The target is ferrous iron transport protein A from Eubacteriales.

Target sequence: MERLVSLSGLKTGESAMITELLAQGAMYARLLDLGFTCGSRVCCLFSSALGNPRAYWVRGTVIALRHADAELVLCEAQPGEPEGEA

Starting minibinder: MPPLELSEKQFKQFKKAASEFIEKMIEEGEENGDEEMLKEARELLKEVEGSENRNVRKKLAKLIDIIGRFGPDQYLVFNISDDHVTLRIEKLQ

Predicted complex (target, then binder):
Amino acid sequence: MERLVSLSGLKTGESAMITELLAQGAMYARLLDLGFTCGSRVCCLFSSALGNPRAYWVRGTVIALRHADAELVLCEAQPGEPEGEA
Amino acid sequence: MPPLELSEKQFKQFKKAASEFIEKMIEEGEENGDEEMLKEARELLKEVEGSENRNVRKKLAKLIDIIGRFGPDQYLVFNISDDHVTLRIEKLQ
Repeated sequence: MERLVSLSGLKTGESAMITELLAQGAMYARLLDLGFTCGSRVCCLFSSALGNPRAYWVRGTVIALRHADAELVLCEAQPGEPEGEA
Repeated sequence: MPPLELSEKQFKQFKKAASEFIEKMIEEGEENGDEEMLKEARELLKEVEGSENRNVRKKLAKLIDIIGRFGPDQYLVFNISDDHVTLRIEKLQ
């Protein structure tokens, strides 16, 4: 039923629905501006060679977030498998 | 999963934005003496300037690798809209 994960837990190709932002200050305001709002879908697109930061897609924006910052974005995981198949 | 397929107009804007951004990174690296970053940035600049409209995702991944060397309070924002593409580093406090 509940599959709460942080955004940092998404693997490449996985999507989730944002439920809550735990970030504060300037990061919180920036994430809201980029569309990281409750109910918005986010997808992990790819990562850097070292796996940190990772690139995420939301509302026409690709933003690279470090693991520490992505941990502050709570999501509801998509059921089943990644949405990579049509 | 959203595609990173750009129109020719968007790709032209992407090339311009990425090239300008990388050139600024090179200037900063020369000032700081970071030889490894300079080598990677110069190689990426040549790749971007000579590229065709494909593999944009791979180019972004290389940019993110280089940017990850700046500092923990900086991150890349790449915005795509119908008519324009922007690329910038955001600084947080």

Every structure and every change in binding described here is computed rather than measured.

## Variant 1

We replace the binder's Ile64 (helix 3) with Val, Asn79 (strand 1) with Arg, and terminal Gln93 with Asn. The starting design cannot be placed reliably on the target, so their contacts are unknown. True or false: this variant is predicted to outperform it?

Prediction: True, and it becomes the current lead. Val64 nestles against the target's Phe46, Ser48, Pro53 and Ala64, Arg79 hydrogen-bonds to its Thr61, and Asn93 grazes its Met27. The credit cannot be divided among the three.

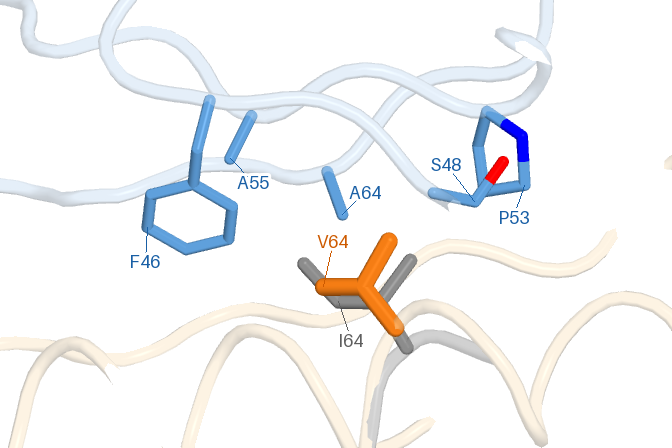
Ile64 to Val near the target's Phe46, Ser48, Pro53 and Ala64, with the old side chain gray, the new one orange and target residues blue. Dashes in these pictures mark polar contacts in a single prediction; the text counts only contacts that most of the models share.

## Variant 2

Next come Val64 to Ile, Phe70 to Tyr and Tyr75 to Phe. Phe70, in helix 3, brushes the target's Arg66; Tyr75, in strand 1, hydrogen-bonds to its Arg30 and rests on its Leu34 and Leu65. Would these make predicted binding worse or better?

Prediction: Neither, so the lead stays. Ile64 keeps Val's partners except Ser48, Tyr70 finds no lasting partner, and Phe75 lies against the target's Met27. Binder Lys91 loses its backbone bond to Arg30. Position 64 seems to accept either branched hydrocarbon, and Tyr75's hydroxyl looks dispensable.

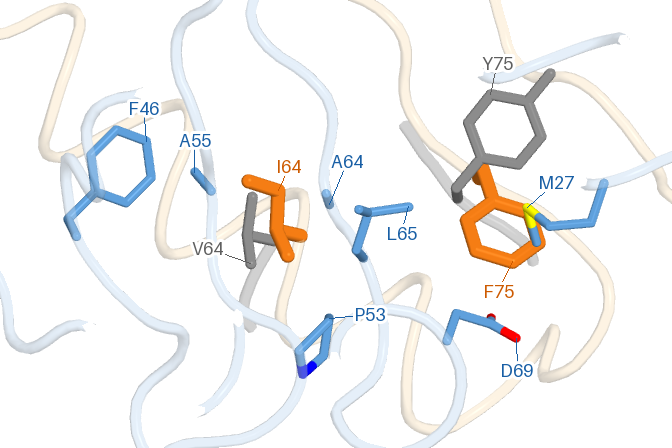
Val64 to Ile and Tyr75 to Phe, with the target's Met27, Phe46, Pro53, Ala64 and Leu65.

## Variant 3

Consider Gly68 to Tyr and Gln74 to Trp. Gly68, in helix 3, skims the target's Arg66, which also bonds to the backbone of loop residue Gln74. Can you tell whether modelled binding becomes tighter or looser?

Prediction: Neither; the lead is unchanged. Tyr68 reaches the target's Asn52 and Pro53, and Trp74 keeps the backbone bond. Binder Met1 gains a contact, but Ile67, Tyr75 and Lys91 lose some, perhaps cancelling the benefit.

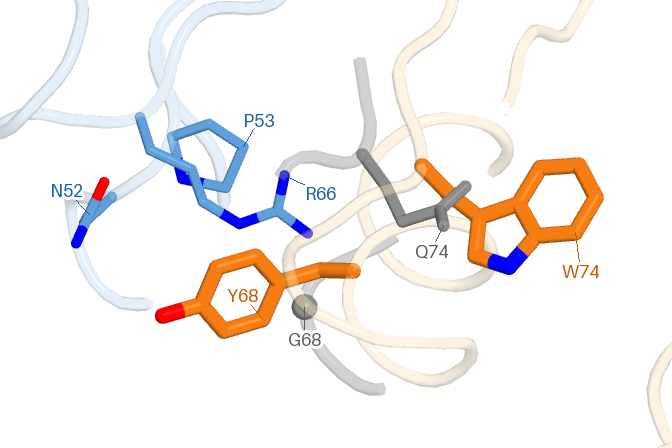
Gly68 to Tyr and Gln74 to Trp, with the target's Asn52, Pro53 and Arg66.

## Variant 4

Now pair Gly68 to Tyr with Leu60 to Trp. Leu60, in helix 3, leans on the target's Phe46. True or false: this variant is expected to beat the current lead?

Prediction: False; it falls far short, with no dependable pose. Since Tyr68 was tolerated in variant 3, suspicion falls on Trp60, whose double ring may be too bulky beside Phe46.

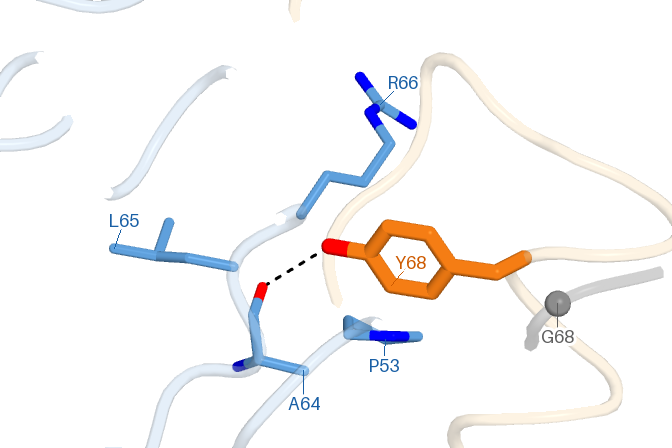
Gly68 to Tyr, with the target's Pro53, Ala64, Leu65 and Arg66.

## Variant 5

Take Pro2 to Asn and Leu63 to Thr. Pro2, in the N-terminal loop, sits against the target's Leu45 and Trp57; Leu63, in helix 3, has no consistent target contact. Hypothetically, is computed binding worse or better?

Prediction: Much worse, and the pose becomes uncertain. Polar Asn may suit that nonpolar patch poorly, or Thr, a weaker helix former than Leu, may unsettle helix 3.

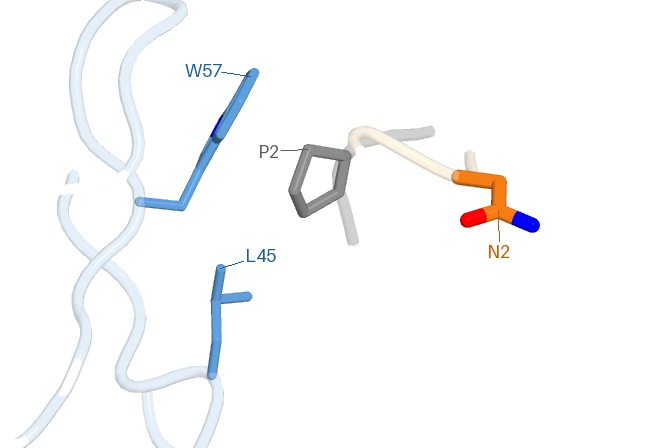
Pro2 to Asn, laid onto the earlier design's pose, with the target's Leu45 and Trp57.

## Variant 6

Suppose we change only Phe70 to Lys, where the ring just grazes the target's Arg66. Would you expect a tighter or a looser complex?

Prediction: About the same, so the lead stands. The backbone of Lys70 bonds to Arg66 while that of binder Gln74 lets go. With Phe, Tyr and Lys all tolerated, this side chain probably matters little.

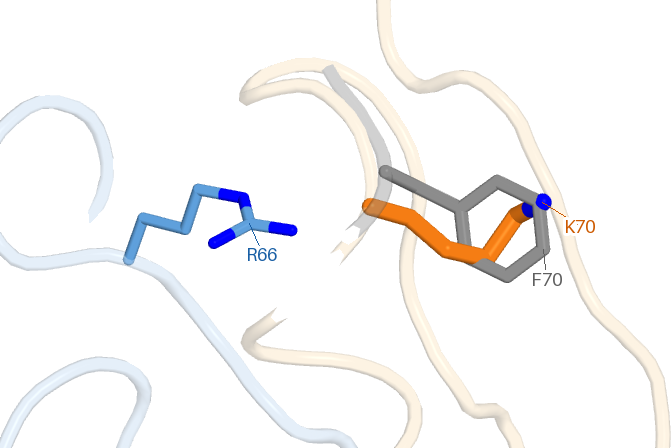
Phe70 to Lys beside the target's Arg66.

## Variant 7

Here are Asp65 to Ser, Ile67 to Lys and Gln74 to Ser. Asp65, in helix 3, touches the target's Ser48 and hydrogen-bonds to its Ala49 backbone. The backbones of Ile67 and Gln74 bond to its Arg66. True or false: predicted binding improves?

Prediction: False; it declines, and no reliable pose emerges. Ser65 may be too short to reach Ala49, and Lys67 could bring an unwelcome positive charge near Arg66, but no replacement is isolated.

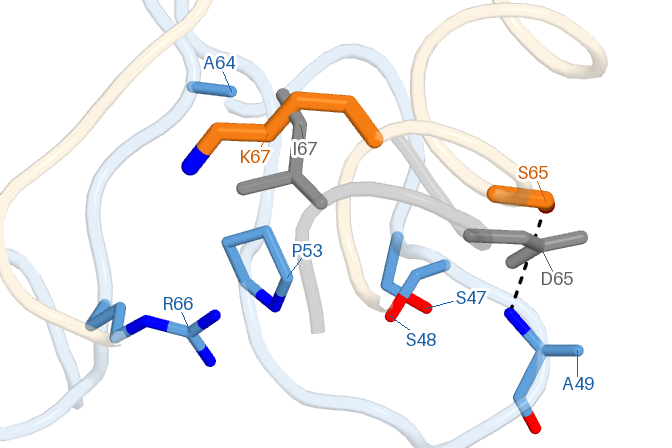
Asp65 to Ser and Ile67 to Lys, with the target's Ser48, Ala49 and Arg66.

## Variant 8

Try Leu60 to Asn alone, at the contact with the target's Phe46. Would that make the modelled binder worse or better?

Prediction: Far worse, with no trustworthy placement. Asn is close to Leu in size but polar, which suggests that Phe46 needs a hydrophobic partner here.

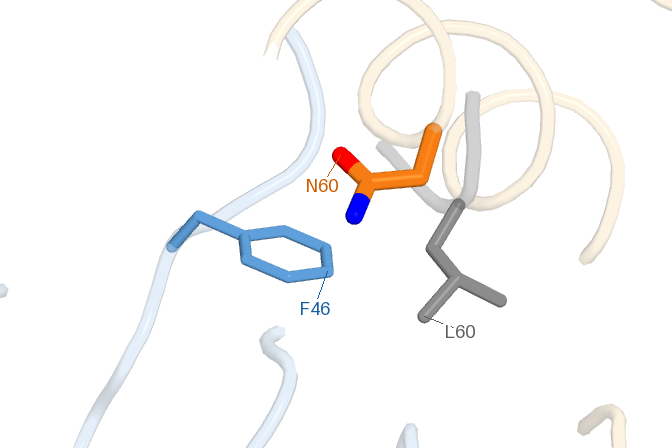
Leu60 to Asn, laid onto the earlier design's pose, with the target's Phe46.

## Variant 9

Combine Val64 to Ser, Asp65 to Ser and Gly71 to Arg. Val64 and Asp65 cover the target's surface around Phe46, Ser48 and Ala49, and the backbone of loop residue Gly71 bonds to its Arg66. Tell me, is the predicted grip tighter or looser?

Prediction: Looser, and the pose is unresolved. The serines may sacrifice packing and the bond to Ala49, while Arg71 may stiffen the loop or repel Arg66. Any of these could be responsible.

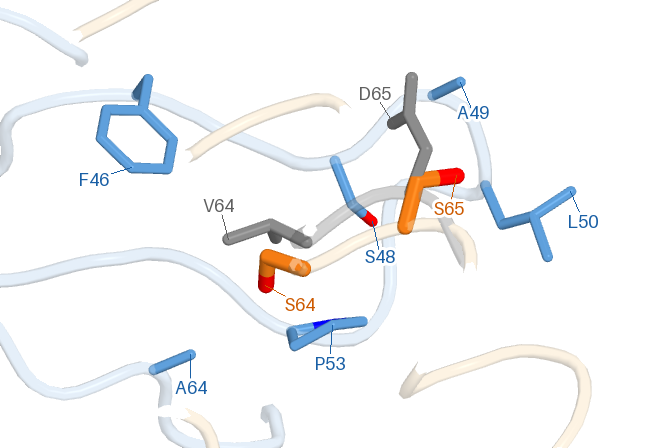
Val64 to Ser and Asp65 to Ser, with the target's Phe46, Ser48, Ala49 and Pro53.

## Variant 10

Turn to Leu76 to Val in strand 1, where the binder's backbone pairs with that of the target's Ala64. True or false: this is computed to outperform the current lead?

Prediction: False; the two tie, and the lead stays. Val76 keeps the pairing, though binder Ile67 loses its bond to Arg66. A bond between backbones plausibly survives because Val suits a strand well.

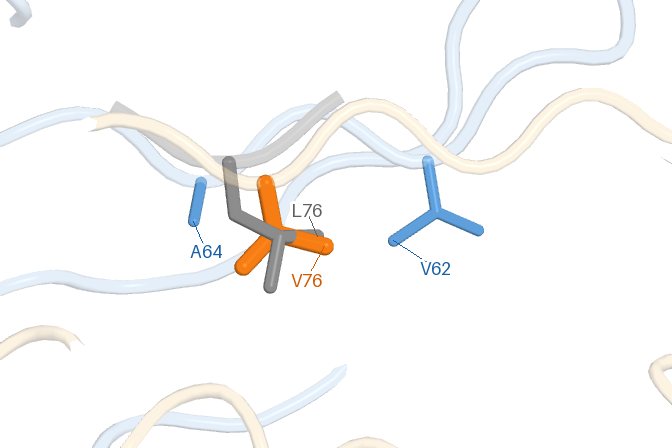
Leu76 to Val, with the target's Val62 and Ala64.

## Variant 11

Now test Pro2 to Ser and Leu4 to Glu. Pro2 rests on the target's Leu45 and Trp57, and Leu4, in the same loop, lightly touches its Val62. Is expected binding worse or better?

Prediction: Much worse, without a credible pose. Polar and charged groups probably make poor cover for this greasy surface. Both variants lacking Pro2 fare badly, although each carries a second replacement.

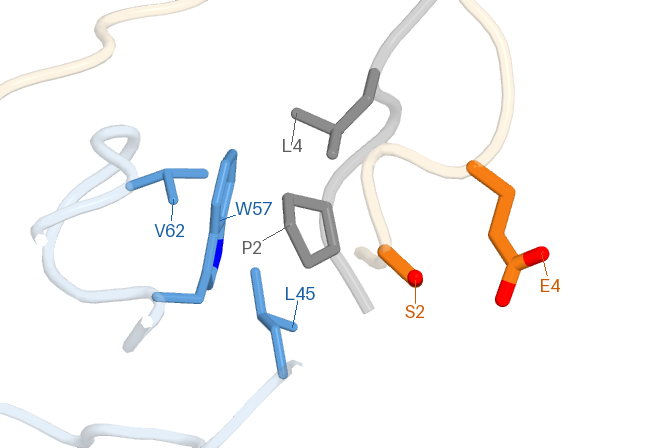
Pro2 to Ser and Leu4 to Glu, with the target's Leu45, Trp57 and Val62.

## Variant 12

Next door is Met1 to Ser. Met1 lies against the target's Cys43 and Leu45. Would you say the variant is predicted to bind more tightly or more loosely?

Prediction: More tightly, and Ser1 joins the current lead. It makes no persistent contact, and binder Tyr75 and Val77 lose their packing on the target's Leu65 and Leu34, respectively. The contacts do not explain this gain.

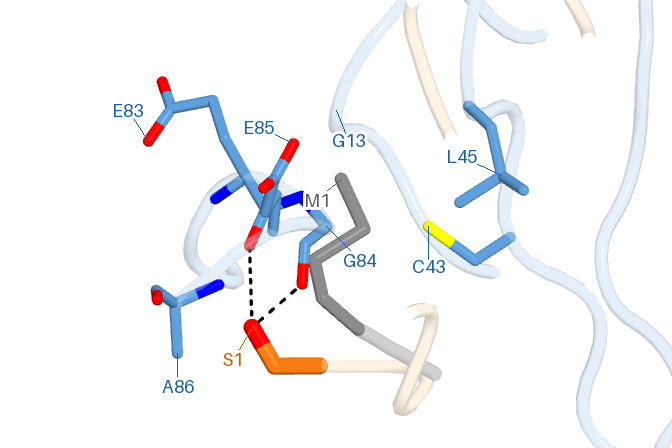
Met1 to Ser, with the target's Cys43, Leu45 and C-terminal residues Glu83 to Ala86.

## Variant 13

Consider Leu60 to Glu and Leu92 to Glu. Leu60 meets the target's Phe46, while Leu92, near the binder's C-terminus, meets its Met27 and Asp69. True or false: the pair improves modelled binding?

Prediction: False; it is far worse, and the pose is in doubt. Glu60 would put a charge against an aromatic ring, and Glu92 would face the like-charged Asp69. Variant 8 suggests that losing Leu60 could suffice.

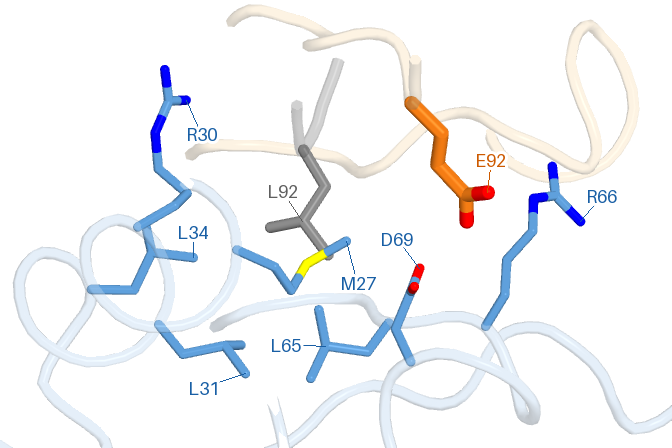
Leu92 to Glu, laid onto the earlier design's pose, with the target's Met27, Arg30 and Asp69.

## Variant 14

Take Met25 to Leu, Tyr75 to Thr and Val77 to Ile. Met25, in helix 1, has no regular target partner. In strand 1, Tyr75 bonds to the target's Arg30 and touches its Leu34, while Val77 rests on its Ile63. Hypothetically, does predicted binding get worse or better?

Prediction: Far better, and all three enter the current lead. Thr75 hydrogen-bonds to the target's Ala64 backbone and Ile77 takes over Leu34; Leu25 still has no steady contact. Binder Leu92 gains a backbone bond to Arg30, and Asn93 settles on Met27. Thr and Ile both favor strands and may seat this one more snugly, though their individual shares are unknown.

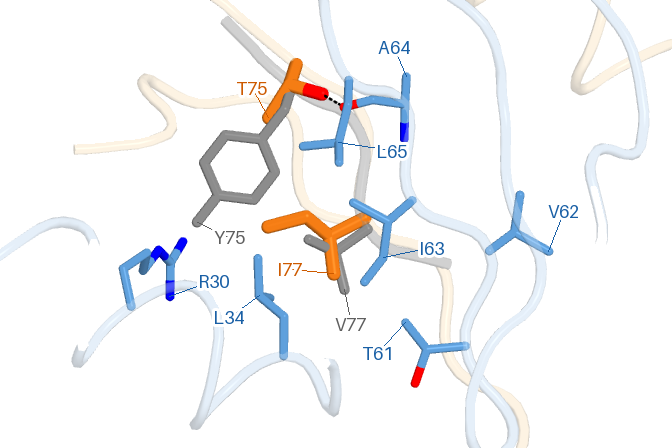
Tyr75 to Thr and Val77 to Ile, with the target's Arg30, Leu34, Ile63 and Ala64.

## Variant 15

Now try Ser1 to Asn and Leu60 to Ile. Ser1 brushes the target's C-terminal tail, and Leu60 packs against its Phe46 and Val62. Can you tell whether computed binding tightens or loosens?

Prediction: It loosens. Asn1 grazes the target's Cys43 and Leu45, and Ile60 keeps Phe46 but loses Val62. Shape may matter at position 60 as well as hydrophobicity, though Asn1 could share the blame.

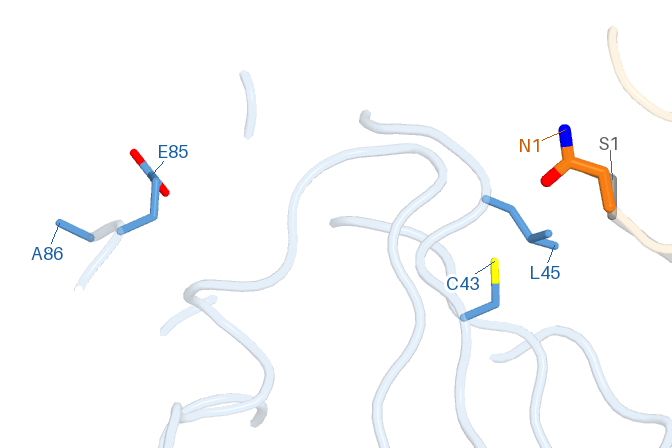
Ser1 to Asn, with the target's Cys43, Leu45, Glu85 and Ala86.

## Variant 16

Suppose we make Phe78 to Met alone. Phe78, in strand 1, pairs backbones with the target's Val62 and also packs against it. True or false: the variant is predicted to outdo the current lead?

Prediction: False, it does far worse. Met78 keeps both interactions, but binder Pro2 leaves the target's Leu45 and Trp57, with Leu4 picking up Leu45, and Leu92 loses its bond to Arg30. In this setting the ring may help position neighboring parts of the binder.

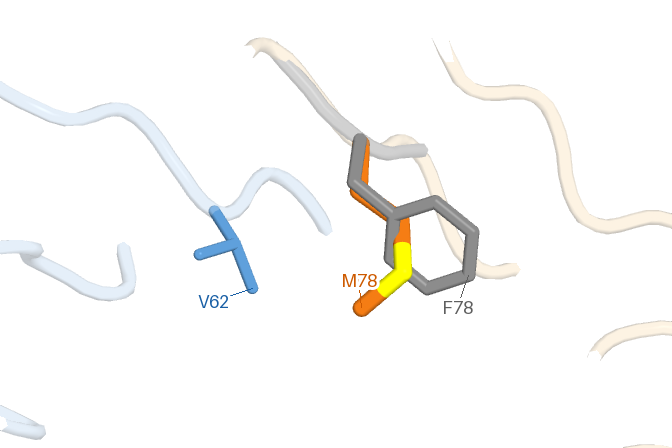
Phe78 to Met beside the target's Val62.

## Variant 17

Combine Phe78 to Met, at the target's Val62, with Ala61 to Gln. Ala61, in helix 3, touches the target's Phe46. Would the pair make expected binding worse or better than the current lead's?

Prediction: Better, and both are kept. Gln61 retains Phe46 and hydrogen-bonds to the target's Ser47 backbone, while Met78 holds Val62 as before. Binder Val64 and Asp65 gain packing on Ser48 and Ala49, respectively. Only Gln61 separates this from variant 16, so it accounts for the recovery, probably by anchoring helix 3. Whether Met78 helps alongside it is untested.

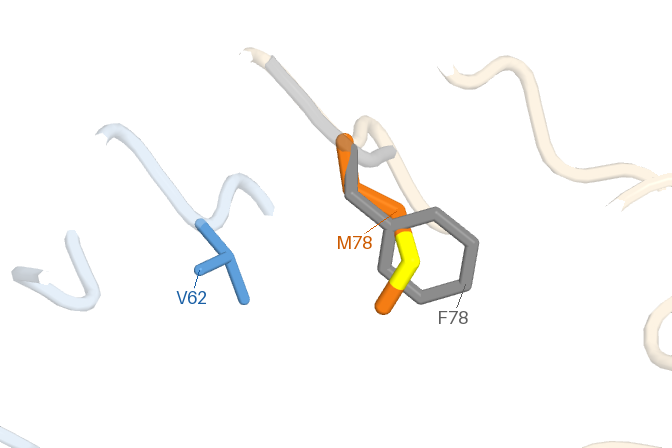
Phe78 to Met, shown with the target's Val62.

## What this target wants

Variant 17 is the best design overall, with a confidently modelled interface and predicted binding far better than the start's.

Final sequence: SPPLELSEKQFKQFKKAASEFIEKLIEEGEENGDEEMLKEARELLKEVEGSENRNVRKKLQKLVDIIGRFGPDQTLIMRISDDHVTLRIEKLN

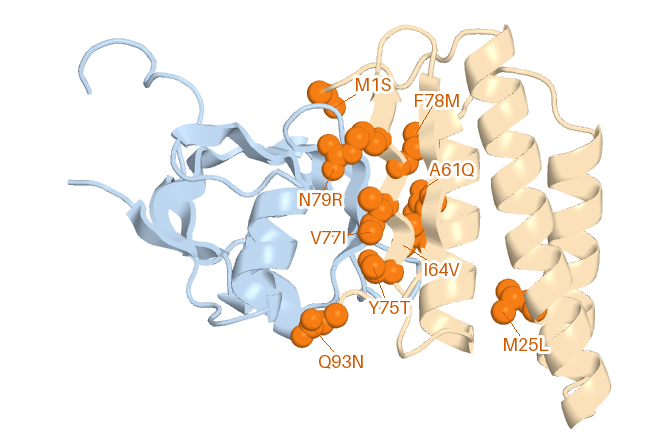
The final complex, with the target pale blue, the binder pale orange and side chains that differ from the start as orange spheres.

The predictions favor a binder helix laid over the target's Phe46, with Leu at 60 and a branched hydrophobe, Val or Ile, at 64. Polar side chains beside them, Gln61 and Asp65, reach the target's backbone at Ser47 and Ala49.

They also favor a strand whose positions 76, 78 and 80 pair with the target's backbone at Ala64, Val62 and Gly60. Along it, Thr75 and Arg79 supply hydrogen bonds, and Ile77 covers the target's Leu34. The target's Arg66 is held by binder backbone from positions 67 to 74, with latitude in the side chains at 70 and 74.

At the binder's ends, nonpolar Pro2 and Leu4 cover the target's Trp57, Leu92 lies against its Met27 and Leu65, and Glu90 forms a salt bridge with its Arg30. Position 1 does best as Ser.

The models argue against polar or bulky residues at 60, and against Met78 without Gln61. Less certainly, since they came only in combinations, they disfavor polar replacements at 2, 4, 64 and 92, Ser at 65, and positive charges at 67 and 71, near the target's Arg66.